Scientist: The target is a helix-turn-helix protein from Fibrobacter, possibly a single domain of it.

Target sequence: MRYDIDVIQKAEKELLAQMQGATSLTKKRLSLDSGISRQHLGLIAKGKRNFSLKSFCDLADAFGCTATELMAKLEAIMMELVKLQVSMAADKTKGINYVKSTSGKNAQKPSKELKDGKKL

Starting minibinder: MSAKEYLDGRVFYLTIRIDRAMEVVDDKEKAKLEKLLADFSALNAYVTGTPEENFSPAELKYYNDLVDKNLAIVEKMHAEGKAAAAQ

The predicted pose of the binder on its target:
């Protein structure tokens, strides 16, 4: 699967938050245990930087898991982010076609919907 | 960090701890842990794939309590397995 950089950054931000919560490690302790600077961890926590391969492996060690296990979790998060984006795009396309079919009475039948039902 | 993100990380962490315990326990205990791993891996996939708005507070509390109970069991099995292997 190819992932856009914004998906990777959002997933790494979420992963860091999840693993810090699960282990109760502060960024200070994590920085000491991983060798990743607190500033770098802070930028990742804001979704503004990525882990390098080395820093990702060092992160996994600090959390007590293998790099393979941590990467599997990262990819699970990225796959769900992509799936959500595809689902939202499909719903928008259906809504647009449905709305154009209904609200453009000269061009389409009922729209949006479901909120008020009569706009099928 | 959202409540869903917190739970997601904790279920994942439990699956990691089950894997570590399986490295040091006997075959009988390993079979129990394999079933737990399957169950909590399925739960992890569910939590990861479920939007936060689809969780009720009662559901989140139920799963967090389930994780607490099983993490305590797994850590005890891990410690006992390590002690036995050291003999």
């Amino acid at each position: 699967m190819r992932y856009d950089i914004d998906v990777i950054q959002k997933a790494e931000k979420e992963l860091l938050a999840q693993m810090q919560g699960a282990t109760s490690l502060t960024k200070k302790r994590l920085s000491l245990d991983s060798g990743i600077s607190r500033q770098h961890l802070g930028l990742i926590a804001k979704g503004k930087r990525n882990f390098s391969l080395k820093s990702f492996c060092d992160l996994a060690d600090a959390f007590g898991c293998t790099a393979t296990e941590l990467m599997a979790k990262l990819e699970a998060i990225m796959m769900e982010l992509v799936k959500l984006q595809v689902s939202m795009a499909a719903d928008k396309t259906k809504g647009i076609n449905y709305v154009k079919s209904t609200s453009g009475k000269n061009a389409q039948k009922p729209s949006k919907e479901l909120k008020d039902g009569k706009k099928l | 960090m959202s409540a869903k993100e917190y739970l997601d990380g904790r279920v994942f962490y439990l699956t990691i701890r089950i894997d570590r315990a399986m490295e040091v326990v006997d075959d009988k205990e390993k079979a129990k842990l394999e079933k737990l791993l399957a169950d909590f891996s399925a739960l992890n996939a569910y939590v990861t794939g479920t939007p936060e708005e689809n969780f009720s507070p009662a559901e989140l509390k139920y799963y967090n309590d389930l994780v607490d109970k099983n993490l305590a069991i797994v850590e005890k099995m891990h410690a006992e397995g390590k002690a036995a292997a050291a003999q």

Colleague: Everything we say about structures and binding comes from computed predictions, not measurements.

Scientist: What happens to binding when the binder's isoleucine 16 goes to methionine?

Colleague: It likely drops sharply. Ile16, in helix 1, rests against the target's Cys65 and Glu69, and the variant has no reliable bound arrangement. A longer, more flexible side chain may fit that spot poorly.

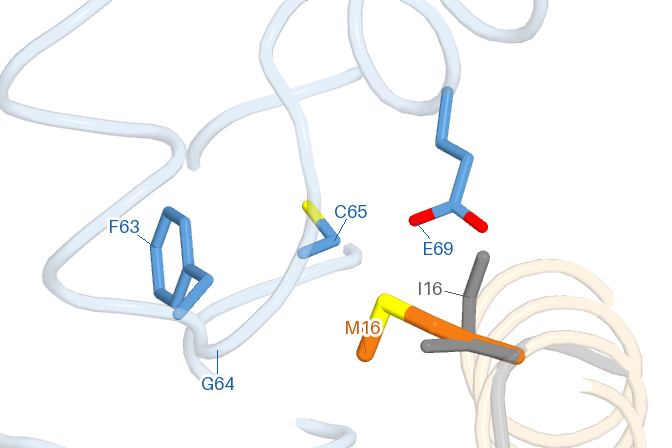
Isoleucine 16 to methionine, overlaid on the parent's pose, with the old side chain gray, the new one orange, and target Phe63, Gly64, Cys65 and Glu69 blue. Throughout, dashed lines are the polar contacts of just the one model drawn; the description keeps to bonds found in a majority of the models.

Scientist: Is the effect of tyrosine 46 to phenylalanine positive, negative or null?

Colleague: Strongly negative, by prediction. The swap only removes a hydroxyl in helix 2, yet the binder's placement becomes uncertain. Tyr46 has no consistent target contact in this parent, so contacts don't explain it.

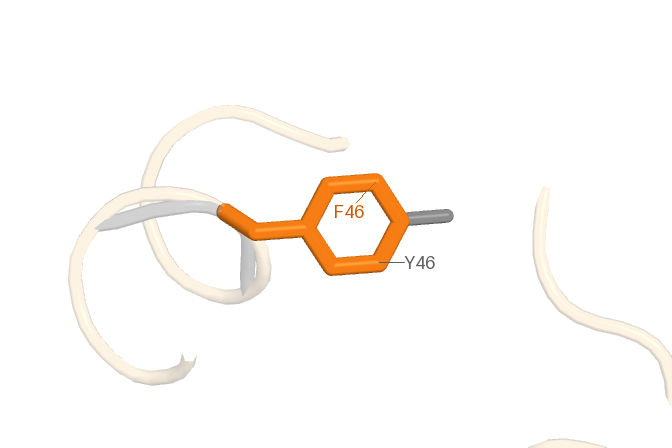
Tyrosine 46 to phenylalanine, overlaid on the parent's pose, with no target residue near enough to draw.

Scientist: Is asparagine 44 to leucine with glycine 49 to alanine a gain, a loss or neutral?

Colleague: A large predicted loss, with no dependable docking. In helix 2, Asn44 hydrogen-bonds to target Lys73, while Gly49 grazes target Glu80. Leucine cannot make that bond, which may matter, but either swap could be responsible.

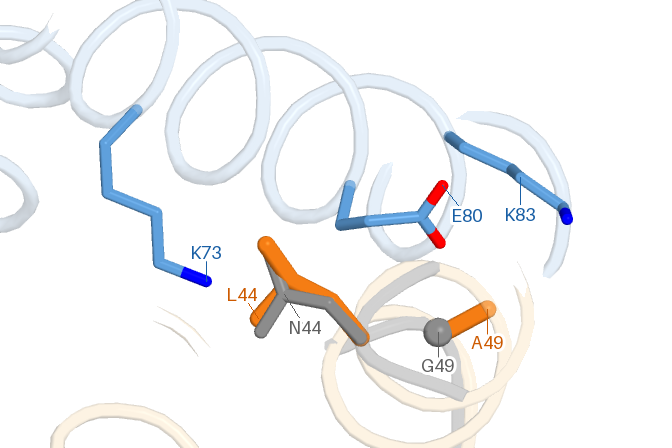
Asparagine 44 to leucine and glycine 49 to alanine, overlaid on the parent's pose, with target Lys73, Glu80 and Lys83.

Scientist: Does alanine 42 to glycine, together with tyrosine 46 to phenylalanine, enhance binding?

Colleague: No, modelled binding falls steeply, and no clear complex emerges. Neither helix 2 residue touches the target consistently. Glycine can loosen a helix, but the phenylalanine swap already does badly alone.

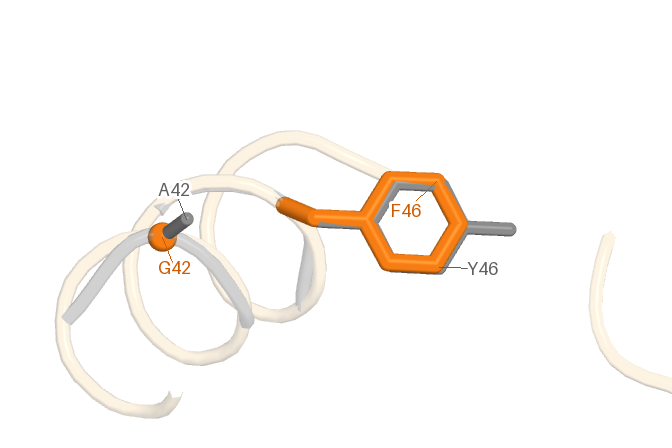
Alanine 42 to glycine and tyrosine 46 to phenylalanine, overlaid on the parent's pose, with no target residue in drawing range.

Scientist: How does glutamate 5 to lysine affect binding strength?

Colleague: Predicted strength increases greatly, and this becomes the parent. Glu5, in helix 1, puts a negative charge against target Glu14. Lysine keeps the packing and forms a salt bridge, so repulsion plausibly turns into attraction. Target Gln18 also gains packing from binder Met1 and a hydrogen bond from the backbone of binder Gly9.

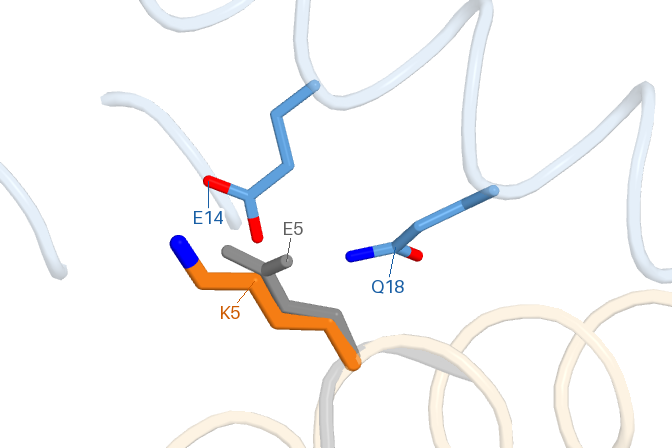
Glutamate 5 to lysine, with the old binder overlaid on the new pose, beside target Glu14 and Gln18.

Scientist: I only have budget for improvements. Does asparagine 70 to glycine with methionine 77 to tryptophan qualify?

Colleague: It doesn't; expected binding is flat. In helix 3, Asn70 brushes target Asp116 and Gly117, and Met77 leans on target Leu120. Neither replacement holds a contact, suggesting these contribute little.

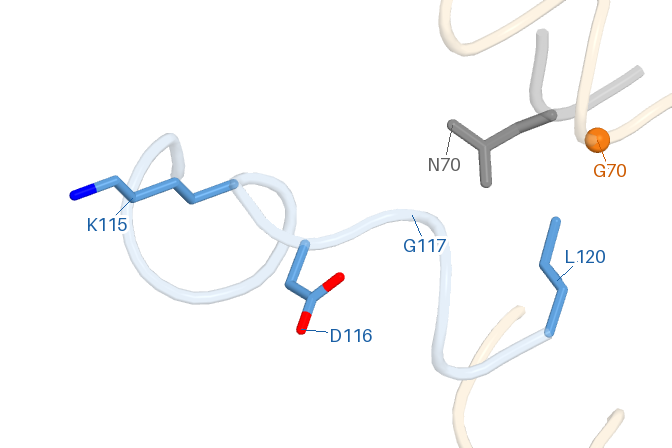
Asparagine 70 to glycine, near target Lys115, Asp116, Gly117 and Leu120.

Scientist: What happens with lysine 5 to glutamine plus aspartate 19 to serine?

Colleague: Binding likely goes up, and both helix 1 swaps enter the parent. Gln5 still packs against target Glu14, with a hydrogen bond replacing the salt bridge. Ser19 removes a negative charge near target Glu69, perhaps easing repulsion. Binder Arg20 gains a hydrogen bond to the target's Gly64 backbone, while binder Tyr6 leaves target Gly21. This round can't divide the credit.

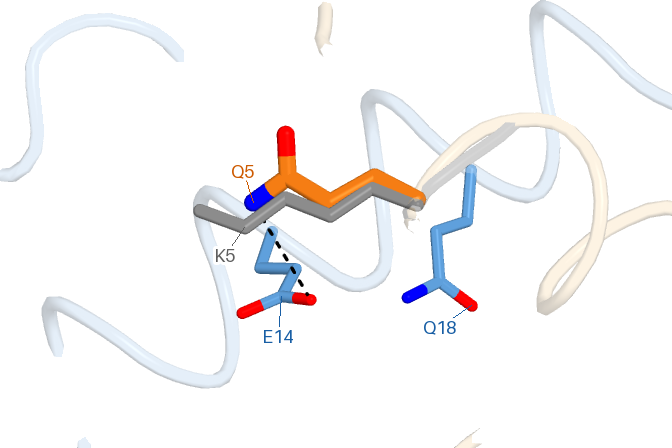
Lysine 5 to glutamine, beside target Glu14 and Gln18.

Scientist: Is arginine 20 to leucine with glutamate 59 to leucine positive, negative or null?

Colleague: Very negative for computed affinity, with no trustworthy placement. Arg20 bonds to the target's Gly64 backbone and pairs with its Glu69, while Glu59, in helix 3, pairs with target Lys109. Leucine can form none of these polar links, though the swaps' separate costs are unknown.

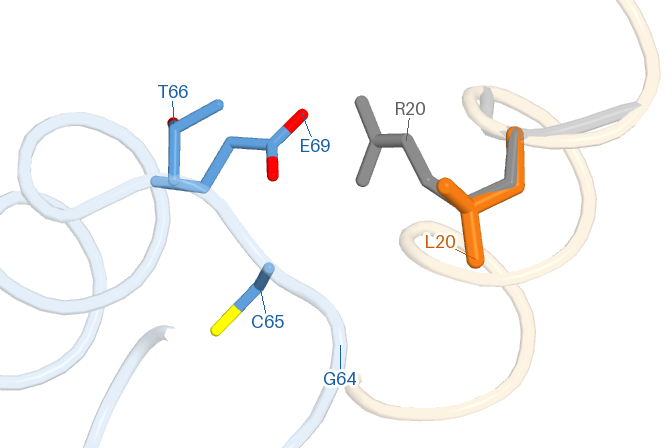
Arginine 20 to leucine, overlaid on the parent's pose, with target Gly64, Cys65, Thr66 and Glu69.

Scientist: How would you label glycine 9 to glutamine with aspartate 39 to tyrosine: gain, loss or neutral?

Colleague: A heavy predicted loss, leaving the docking uncertain. Gly9's backbone, in helix 1, bonds to target Gln18, and Asp39, in helix 2, lies against target Leu114. Both replacements are bulkier, so crowding at either site is possible.

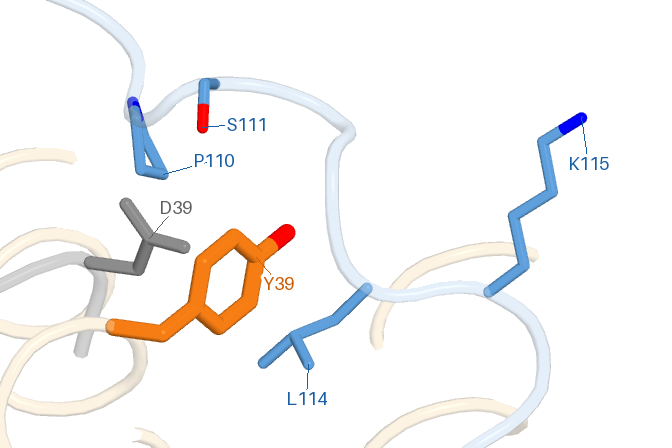
Aspartate 39 to tyrosine, near target Pro110, Ser111, Leu114 and Lys115.

Scientist: Does lysine 32 to tryptophan enhance binding?

Colleague: No, modelled binding is essentially unaltered. This helix 2 position shifts its packing from target Leu120 to Gly117, apparently an even trade despite the large ring.

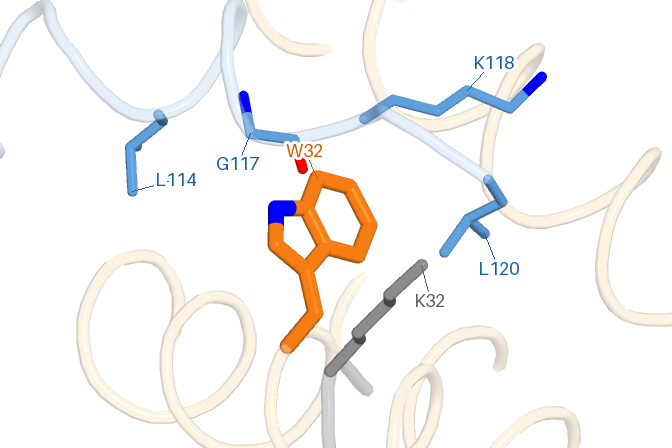
Lysine 32 to tryptophan, near target Leu114, Gly117, Lys118 and Leu120.

Scientist: What is the impact of phenylalanine 12 to arginine with threonine 48 to valine?

Colleague: Expected binding strength decreases drastically, and no convincing complex forms. Phe12, in helix 1, nestles against target Met19, Leu70 and Lys73. Thr48, in helix 2, hydrogen-bonds to that lysine and touches target Ala76. Arginine brings positive charge to a greasy patch beside a lysine, and valine lacks the bonding hydroxyl. Either could hurt.

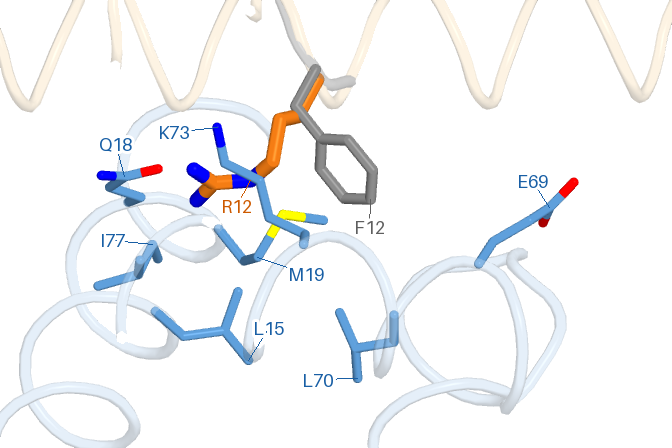
Phenylalanine 12 to arginine, overlaid on the parent's pose, with target residues including Met19, Leu70 and Lys73.

Scientist: Does tyrosine 46 to leucine earn a place in my budget?

Colleague: It doesn't; predicted binding is level. Packing moves from target Asn106 and Lys109 to Gln108, and binder Asp39 ends up near the similarly charged target Glu113. The aromatic ring seems dispensable in this parent.

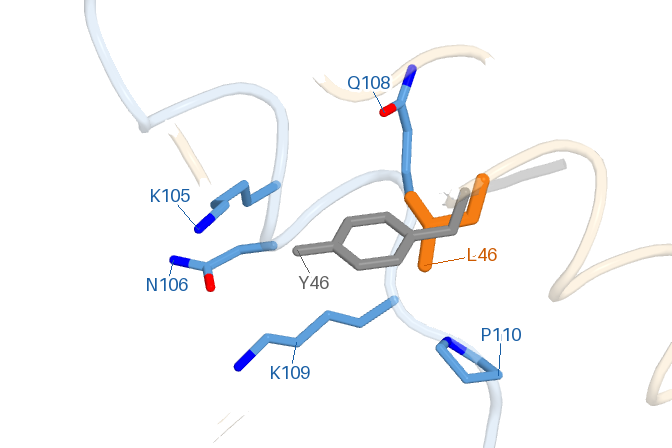
Tyrosine 46 to leucine, near target Lys105, Asn106, Gln108, Lys109 and Pro110.

Scientist: What happens with arginine 20 to histidine plus leucine 33 to proline?

Colleague: Binding likely goes down. His20 keeps the bond to the target's Gly64 backbone but loses the salt bridge to its Glu69. Pro33 gives up a faint contact with target Leu120 and may distort helix 2, so the cause is ambiguous.

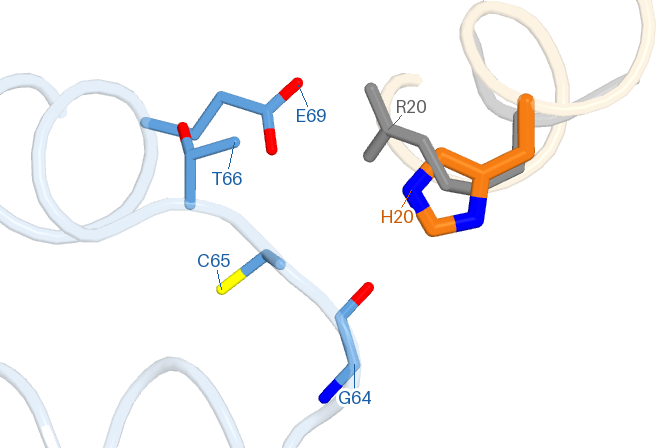
Arginine 20 to histidine, beside target Gly64, Cys65, Thr66 and Glu69.

Scientist: Is the effect of alanine 42 to isoleucine positive, negative or null?

Colleague: Null, as computed. Both side chains only skim target Pro110 from helix 2, so the added hydrophobic bulk seems to find little to grip.

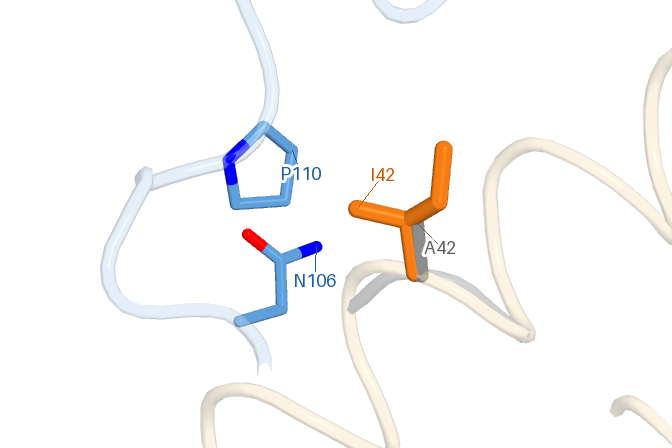
Alanine 42 to isoleucine, near target Asn106 and Pro110.

Scientist: Gain, loss or neutral for phenylalanine 40 to aspartate?

Colleague: A predicted loss. A slight contact between helix 2 and target Lys115 disappears. Farther away, binder Gly9 loses its bond to target Gln18, Ile16 comes off target Glu69, and Asp8 is no longer near target Glu14's like charge. Perhaps the ring supports the fold that positions helix 1.

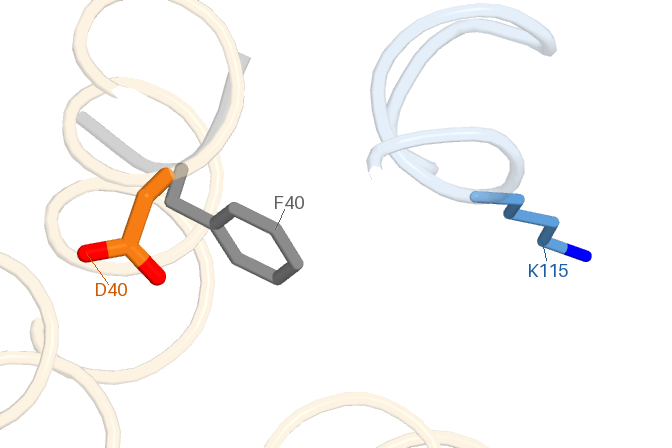
Phenylalanine 40 to aspartate, near target Lys115.

Scientist: Does tyrosine 62 to asparagine strengthen binding?

Colleague: No, expected binding hardly changes. Helix 3 loses both Tyr62's hydrogen bond to the target's Lys112 backbone and Glu59's salt bridge to target Lys109, so neither looks essential.

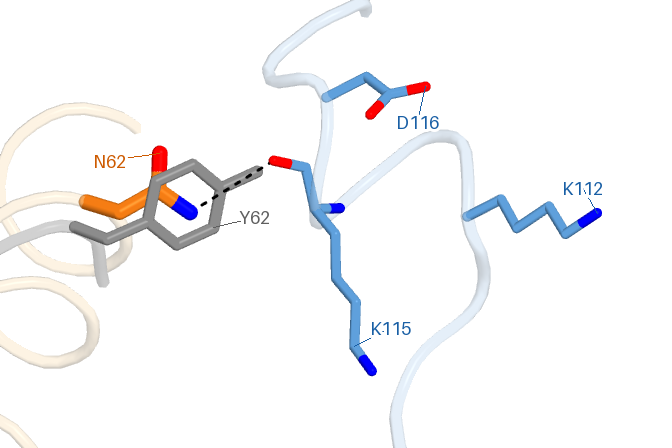
Tyrosine 62 to asparagine, near target Lys112, Lys115 and Asp116.

Scientist: What does lysine 32 to aspartate do to binding strength?

Colleague: Modelled strength is about the same. Asp32 still rests on target Leu120, although binder Leu43 loses contact with target Pro110. Along with the tryptophan round, this suggests position 32 tolerates varied size and charge.

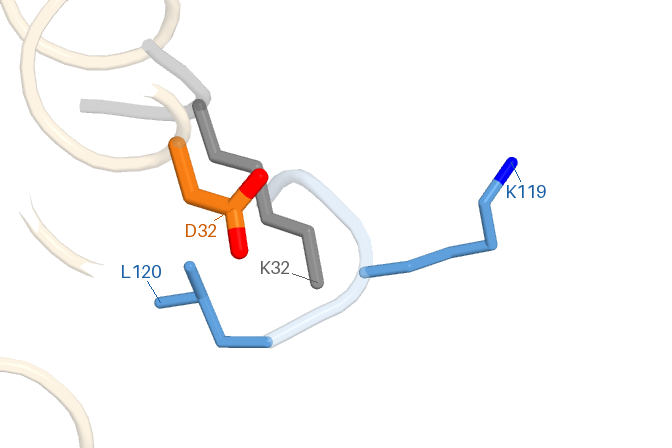
Lysine 32 to aspartate, beside target Lys119 and Leu120.

Scientist: Does tyrosine 46 to phenylalanine with glutamate 59 to glutamine qualify for my budget?

Colleague: It doesn't; computed binding is flat. Phe46 lies against target Gln108, Lys109 and Pro110. Gln59 keeps only a light touch on Lys109 in place of the salt bridge, and binder Leu43 leaves Pro110. Phe46 does far worse in the starting design, so its effect seems to depend on the surrounding sequence.

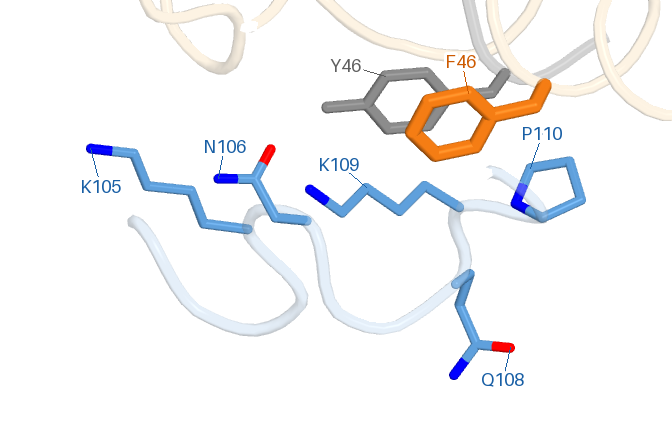
Tyrosine 46 to phenylalanine, near target Lys105, Asn106, Gln108, Lys109 and Pro110.

Scientist: Which design comes out best overall?

Colleague: The parent carrying glutamate 5 to glutamine and aspartate 19 to serine. It is predicted to bind far better than the start, with a confidently modelled interface.

Final sequence: MSAKQYLDGRVFYLTIRISRAMEVVDDKEKAKLEKLLADFSALNAYVTGTPEENFSPAELKYYNDLVDKNLAIVEKMHAEGKAAAAQ

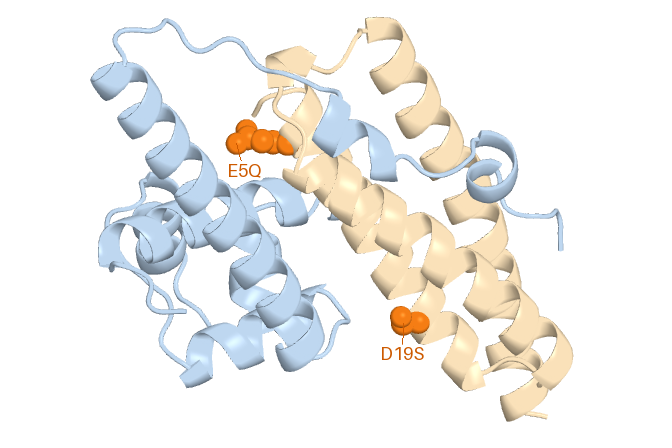
The final complex, with the target pale blue, the binder pale orange, and the changed side chains Gln5 and Ser19 as orange spheres.

Scientist: So what does this target want from a binder?

Colleague: The predictions favor removing acidic side chains at binder positions 5 and 19, opposite target Glu14 and Glu69. Lysine or glutamine suits position 5, and a small neutral serine appears to suit 19, though only the lysine's benefit is isolated.

They also favor keeping the rest of that helix 1 face: tiny Gly9 by target Gln18, aromatic Phe12 on target Met19 and Leu70, branched Ile16 on target Cys65, and positive Arg20 at target Glu69. Binder Asp8, Asn44 and Thr48 supply polar partners for target Lys73. Much of this rests on paired swaps, and Asp8 is never varied.

Avoid methionine at 16 and aspartate at 40, and be wary of replacing those polar partners with hydrophobic residues or putting proline in a helix. Contacts with the target's C-terminal stretch look more adaptable, but no swap there improves predicted binding.